Minibinder design review: an ArsR family transcriptional regulator

The target is an ArsR family transcriptional regulator from Candidatus Bathyarchaeota, or possibly one domain of it.

Target sequence: MSIEEVSRTVKEMKALVENLQCRVEALEKAVKASNISLKVEVPKVVLEKKPLEIRISEDELLGRIILLMKEGFFNDWKTASDVANELIRRCWHPKDLKHIRPSLEQLVILGVLERSKVKRRKGGGFKWVYRKSGNLNLIE

Starting binder: SRIKRLFRKLKRQGKKPPTDVKRFEKMFKELLKELRREFGKENRKELDEFEKFFNKKIPKLKKRVKKLQ

The two are predicted to dock like this:
């Protein structure tokens, strides 16, 4: 690594910190705009208008999961397998199915879904189930 | 190299939701340590300036994120 590459790396490191600050500021604005009646803390990838606006693309796995939620699929607790089966039933890009659980977990972190544990039928342990968070207003 | 690997990992962490500032901070400190070890004499002023900037910004961001949780 050259001295010039170090300077570029330092500039990029500074940009990452500034980007983090912008994303934190956007999150703070989203929480404030959600008002006191909402308990959802939704990190925003982009600056959004109030309230908790999530713009979705039908072509992306996250967007498709959010569409299922808007249609009431997550009004009851669902497993990752339930989500996979529903996406297959709709003929939505099967190649993305292995990313379903990570996407559901990301939506839990964002406050869009909530999760709970249920005991596995075989093998012991538990599995996660997911349901729509009651604190989310969606605008498409 | 180790520096390039750490920087790549840092960029990946920066794409995640900003709720884990502490992990982001740890990865920055590790990367800065390696940069100082290898280039600390040649790039001293730049690294010092970045460290001042970092130490000013990150603790405030950690508090702000914690307050949101």
């Amino acid at each position: 690594m050259s001295i010039e590459e170090v300077s570029r790396t330092v500039k990029e490191m500074k940009a990452l910190v500034e980007n983090l600050q912008c994303r934190v500021e956007a999150l703070e604005k989203a929480v404030k705009a959600s008002n006191i009646s909402l308990k959802v803390e939704v990190p925003k990838v982009v600056l959004e208008k109030k309230p908790l606006e999530i713009r979705i693309s039908e072509d992306e796995l996250l967007g498709r999961i959010i569409l299922l939620m808007k249609e009431g699929f997550f009004n009851d607790w669902k497993t990752a397998s339930d989500v996979a089966n529903e996406l297959i039933r709709r003929c939505w890009h099967p190649k993305d199915l292995k990313h379903i659980r990570p996407s559901l977990e990301q939506l839990v972190i964002l406050g869009v879904l909530e999760r709970s544990k249920v005991k596995r039928r075989k093998g012991g342990g538990f599995k996660w189930v997911y349901r729509k968070s009651g604190n989310l207003n969606l605008i498409e | 190299s180790r520096i390039k690997r750490l920087f790549r990992k840092l960029k990946r962490q920066g794409k995640k939701p900003p709720t884990d500032v502490k992990r982001f901070e740890k990865m920055f400190k590790e990367l800065l340590k390696e940069l100082r070890r290898e280039f600390g004499k040649e790039n001293r002023k730049e690294l010092d300036e970045f460290e001042k900037f970092f130490n000013k910004k990150i603790p405030k961001l950690k508090k702000r994120v914690k307050k949101l949780q």

The structures and all effects on binding described here are computed predictions, not measurements.

1. F54L+Q69K changes two peripheral binder residues: F54 grazes target V17, and Q69 has no lasting contact. The variant scores level with the starting design, which remains the baseline. L54 still grazes V17 and K69 finds no partner, which may explain the tolerance, although contacts with target L16 and M13 lapse elsewhere.

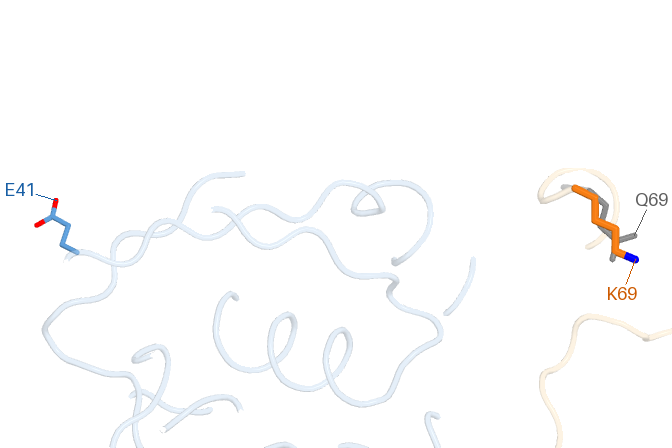
Q69K is shown with target E41, with the old side chain in gray, the new one in orange and the target in blue. Throughout, dashed lines are the polar contacts of just the one model drawn; the text follows the consensus of the predictions, so the two can differ.

2. V65Y+L68S alters the end of the binder's second helix, where V65 rests on target V24 and L68 on target L27, E28 and V31. Predicted affinity falls. The model cannot place the variant reliably, but tyrosine may crowd a valine-sized site, and serine offers little nonpolar surface.

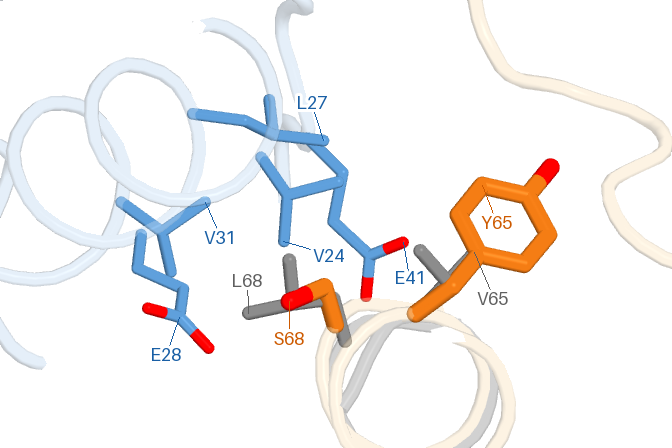
V65Y+L68S is overlaid on the baseline pose, with target V24, L27, E28, V31 and E41.

3. L47M+R64N replaces a leucine that brushes target V10 and an arginine that lies against target V24 and forms a salt bridge with E28. The calculation disfavors the pair. No dependable pose emerges; asparagine, short and uncharged, cannot keep the salt bridge, which is a plausible cost.

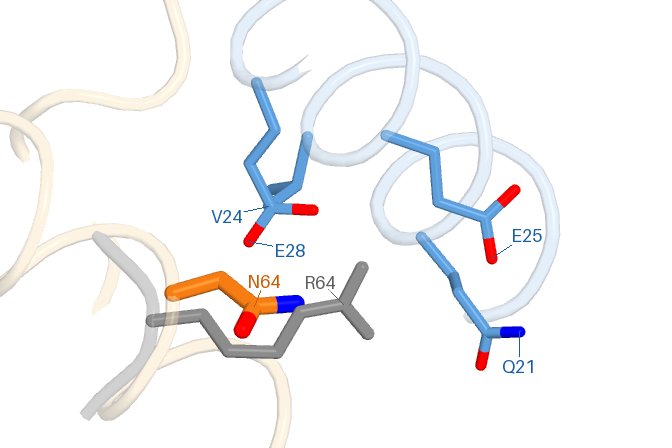
R64N is overlaid on the baseline pose beside target Q21, V24, E25 and E28.

4. F24V+F28W changes two rings, F24 against target L16 and L20, and F28 against target M13 and V17. This variant scores below the baseline. Its placement is uncertain, but valine could leave a gap over this hydrophobic stretch, or tryptophan could overfill it.

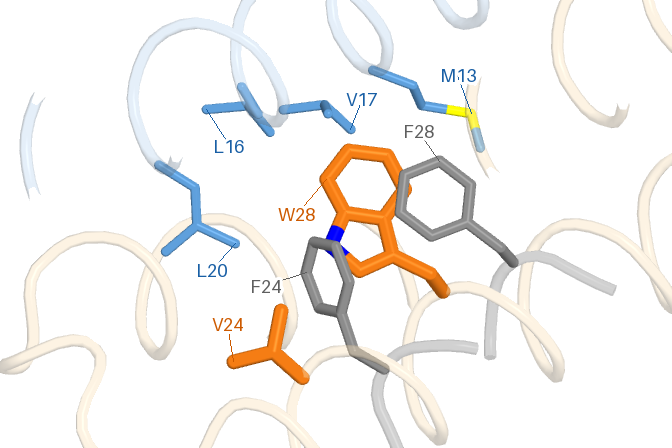
F24V+F28W appears with target M13, L16, V17 and L20.

5. F50Y+L68S substitutes F50, which covers target V10, M13 and K14, and L68, which meets target L27, E28 and V31. The variant underperforms in silico and has no trustworthy pose. Burying a tyrosine hydroxyl may be costly, but L68S, shared with variant 2, could account for both results.

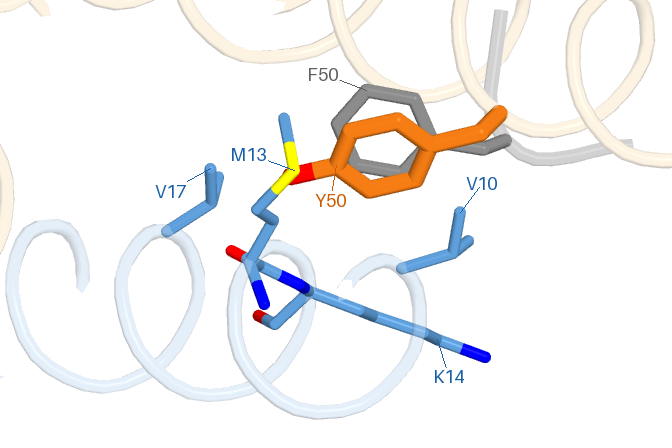
F50Y is drawn with target V10, M13, K14 and V17.

6. F7M+E46D changes F7, which touches target T9, E12 and M13 from the first helix, and E46, which hydrogen-bonds to target S7. Predicted affinity is essentially unchanged, and the baseline stays. M7 still reaches E12 and M13, and D46 keeps the hydrogen bond, so both seem adequate stand-ins.

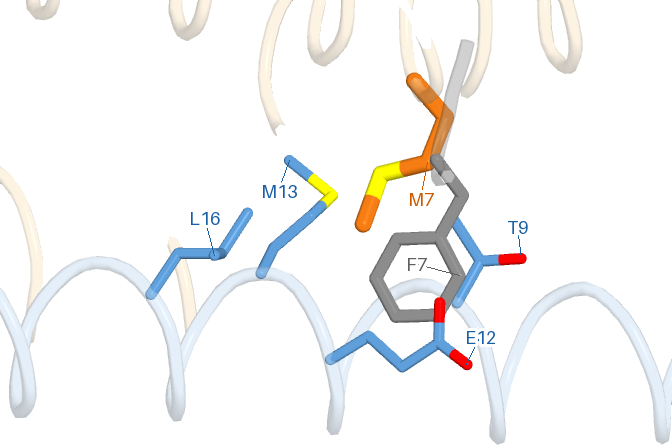
F7M is shown beside target T9, E12, M13 and L16.

7. F54Y+R64N modifies the ring grazing target V17 and replaces the arginine paired with target E28. The variant scores far below the baseline, and the model settles on no reliable arrangement. The drop exceeds that of variant 3, which also carries R64N, hinting that a hydroxyl at position 54 adds a penalty.

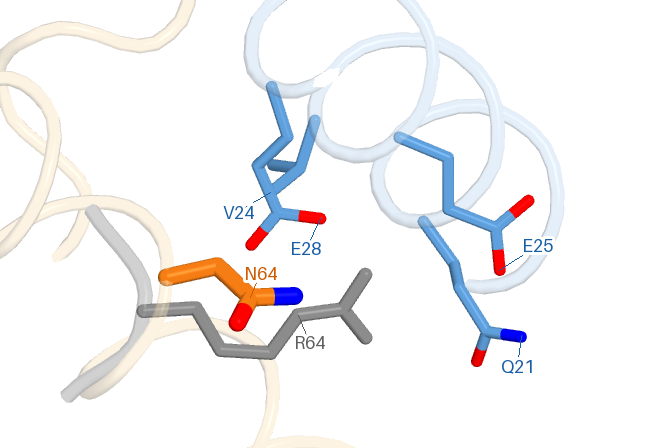
R64N is superimposed on the baseline pose, with target Q21, V24, E25 and E28.

8. L10Y+K16E replaces L10, which contacts target L16, and loop residue K16, whose backbone hydrogen-bonds to target R23. By the model, this variant is less likely to bind. Without a credible pose, tyrosine's bulk and the loop's charge reversal both remain possible causes.

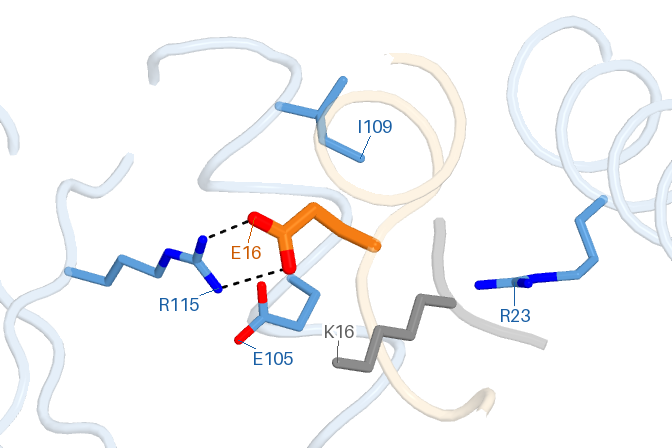
K16E appears with target R23, E105, I109 and R115.

9. L35M+Q69Y changes a leucine against target V6 and M13, along with the unengaged last residue. The calculation has no real preference, so neither substitution is kept. M35 trades V6 for target T9, apparently an even exchange, and Y69 makes no stable contact.

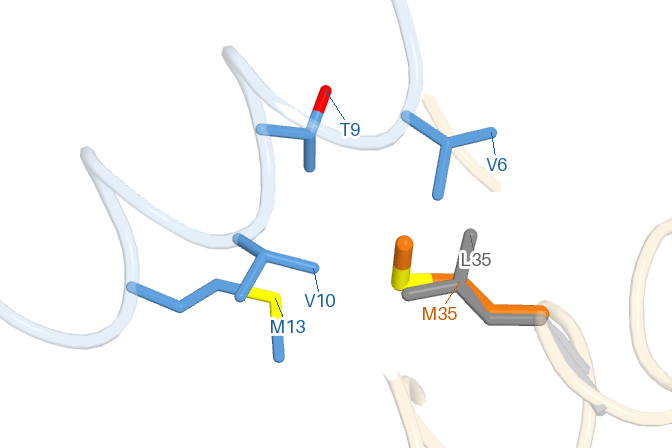
L35M is shown with target V6, T9, V10 and M13, the old binder overlaid on the new pose.

10. F7I+K16A shrinks the side chain touching target T9, E12 and M13, and trims the loop lysine whose backbone bonds to target R23. Predicted affinity rises, and this becomes the baseline. The binder shifts: I7 touches only T9, while A16 keeps the backbone bond and, with binder P17, meets target H99. Binder K11 gains a salt bridge to target E12. Smaller side chains may let the loop settle against a second target surface, though neither substitution can be credited alone.

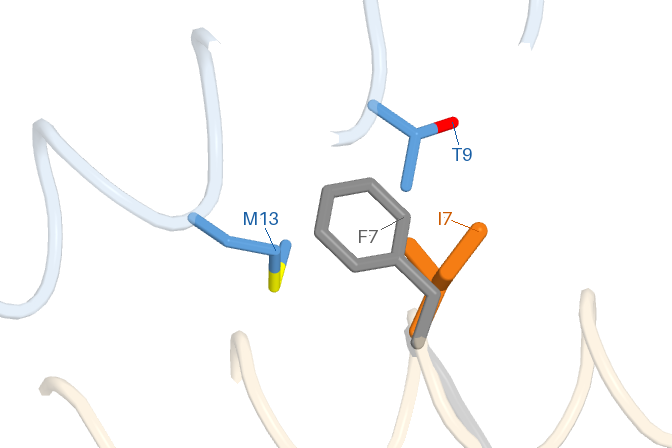
F7I is shown with target T9 and M13, the old binder overlaid on the new pose.

11. I7F+L61I restores the ring where I7 touches target T9, and reshapes a leucine lying on target L20, Q21 and V24. The variant roughly ties the baseline in silico and is not adopted. F7 meets target E12 and M13, while I61 loses V24, which binder P18 picks up. The tie hints that A16 matters more than I7, though L61I clouds the comparison.

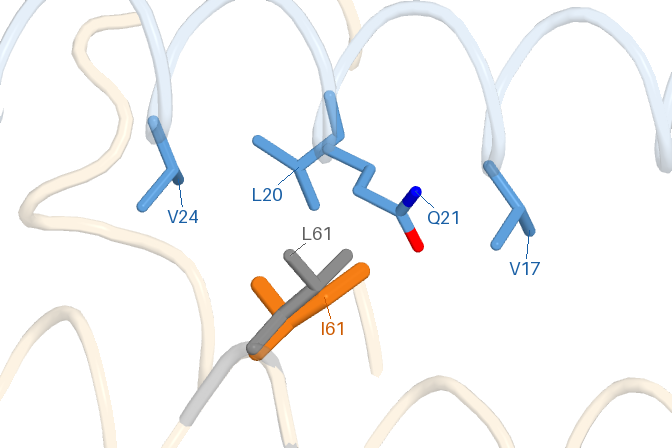
L61I is drawn among target V17, L20, Q21 and V24.

12. K33R+L35M changes two second-helix residues that have no persistent target contact in the current pose. Predicted affinity holds steady, and the baseline stands. R33 remains unengaged, and M35 reaches target T9, a contact that seems to add little.

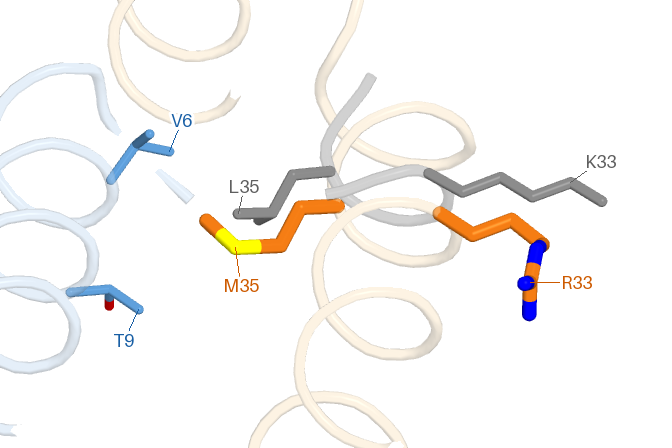
K33R+L35M appears with target V6 and T9.

13. N43M+F50L replaces an asparagine against target V6 and the ring over target V10, M13 and K14. The variant outperforms the baseline in silico, and both substitutions carry forward. M43 spans target I3, V6 and S7, while L50 retains the ring's partners. Methionine plausibly suits this largely nonpolar patch better than an amide does, but leucine may also fit more easily, and the two effects are not separated.

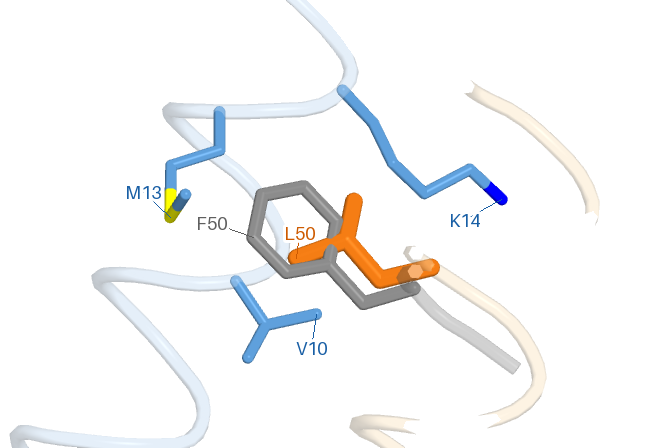
F50L is shown against target V10, M13 and K14.

14. I7L+R23K changes I7, on target T9, and the binder's own R23, which skims target K98 and H99. The calculation disfavors this variant. L7 keeps T9, but K23 has no regular partner, and the binder's loop loses contacts with target H99, P102 and S103. Arginine may help seat the loop despite its light contact.

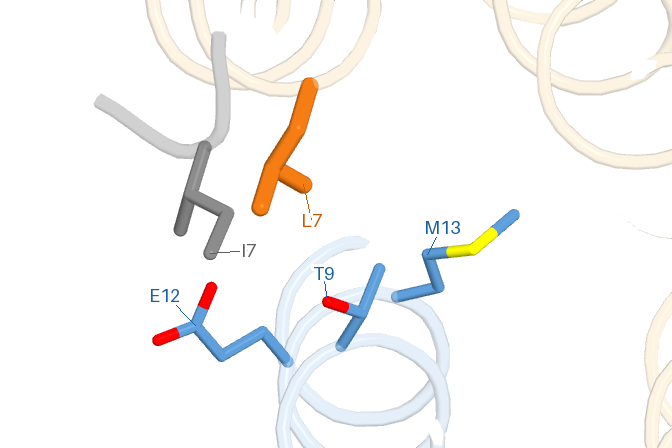
I7L is drawn beside target T9, E12 and M13.

15. P17E+V65L replaces the loop proline lying on target P102, S103 and Q106, and enlarges the valine on target V24. The pair scores below the baseline. L65 retains V24, but E17 only grazes target R23, and binder A16, T19 and D20 lose contacts with target H99 or P102. Proline's rigid ring probably both shapes the loop and supplies a packing surface.

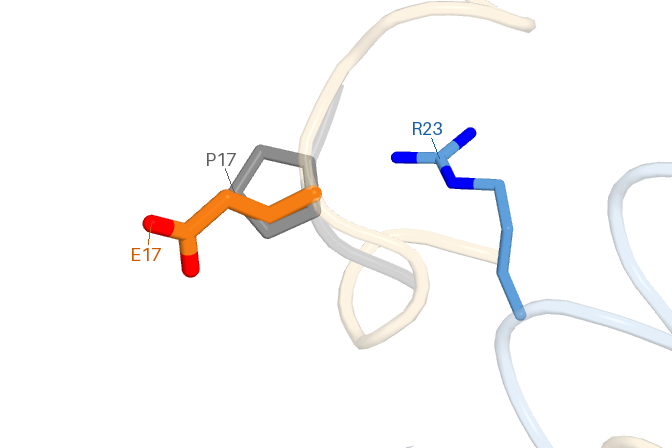
P17E is shown with target R23, the old binder overlaid on the new pose.

16. I7F+P17D changes the isoleucine on target T9 and the same proline on target P102, S103 and Q106. Predicted affinity falls. F7 covers target T9, E12 and M13, but D17 finds no partner, neighboring loop contacts disappear, and binder K11 loses its salt bridge. Since I7F is tolerated in variant 11, losing proline is the likelier cause.

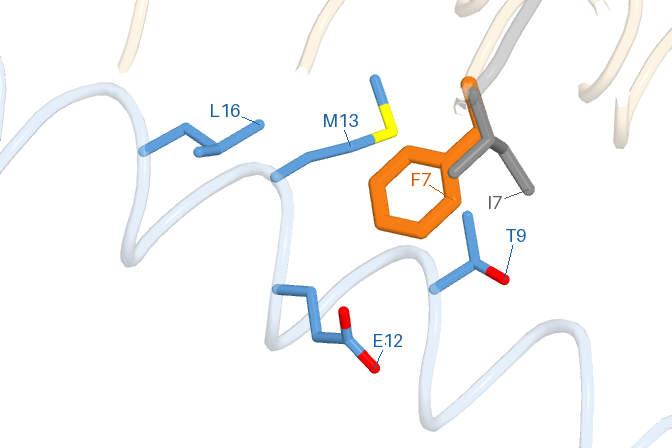
I7F is shown with target T9, E12, M13 and L16, the old binder overlaid on the new pose.

17. A16E+R64K replaces the alanine that touches target H99 and bonds to target R23, and the arginine on target V24 and E28. The model rates the variant less likely to bind. K64 keeps V24 and forms salt bridges with target E25 and E28. E16 keeps its backbone bond but loses H99, and binder P17 leaves target P102 and S103, suggesting that the cost lies in the loop.

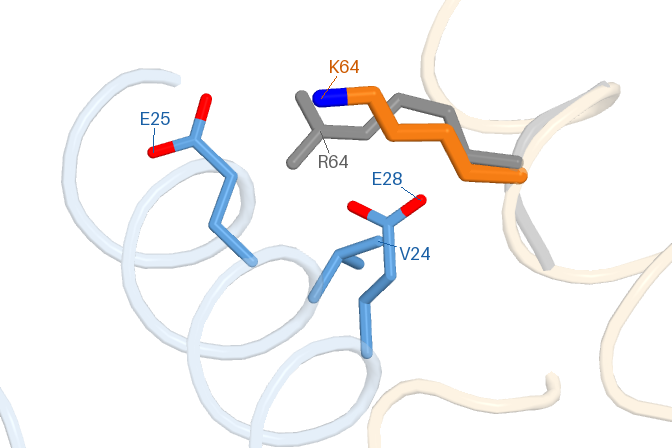
R64K is shown with target V24, E25 and E28, the old binder overlaid on the new pose.

The best design is variant 13, which carries F7I+K16A+N43M+F50L. It scores far above the starting design, and its predicted interface is moderately confident.

Final binder: SRIKRLIRKLKRQGKAPPTDVKRFEKMFKELLKELRREFGKEMRKELDELEKFFNKKIPKLKKRVKKLQ

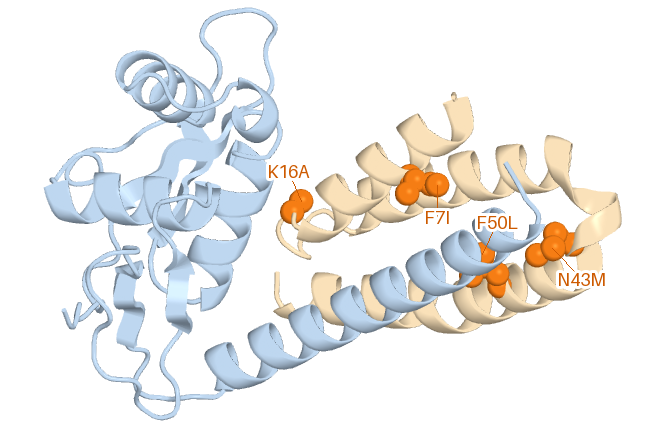
The final complex shows the target in pale blue and the binder in pale orange, with side chains that differ from the start as orange spheres.

The predictions favor a long nonpolar binder face along the target helix running from I3 to V31. Binder M43 covers target I3 and V6, L50 and F28 share target M13, F24 covers target L16 and L20, and L61, V65 and L68 continue from target L20 to V31. Aromatic rings are not required at binder positions 7 or 50. Charge pairs flank this face, binder K11 with target E12 and binder R64 with target E28, so a long, positive side chain appears to suit position 64.

The predictions also favor a loop seated on target H99, P102, S103 and Q106, with a small residue at binder position 16, proline at 17 and possibly arginine at 23. They disfavor variants with acidic residues at 16 or 17, asparagine at 64, serine at 68, tyrosine at 10, 50, 54 or 65, or F24V+F28W. Changes tried at 33, 35 and 69 make little computed difference. Every substitution comes paired with another, so each single-position preference remains an inference.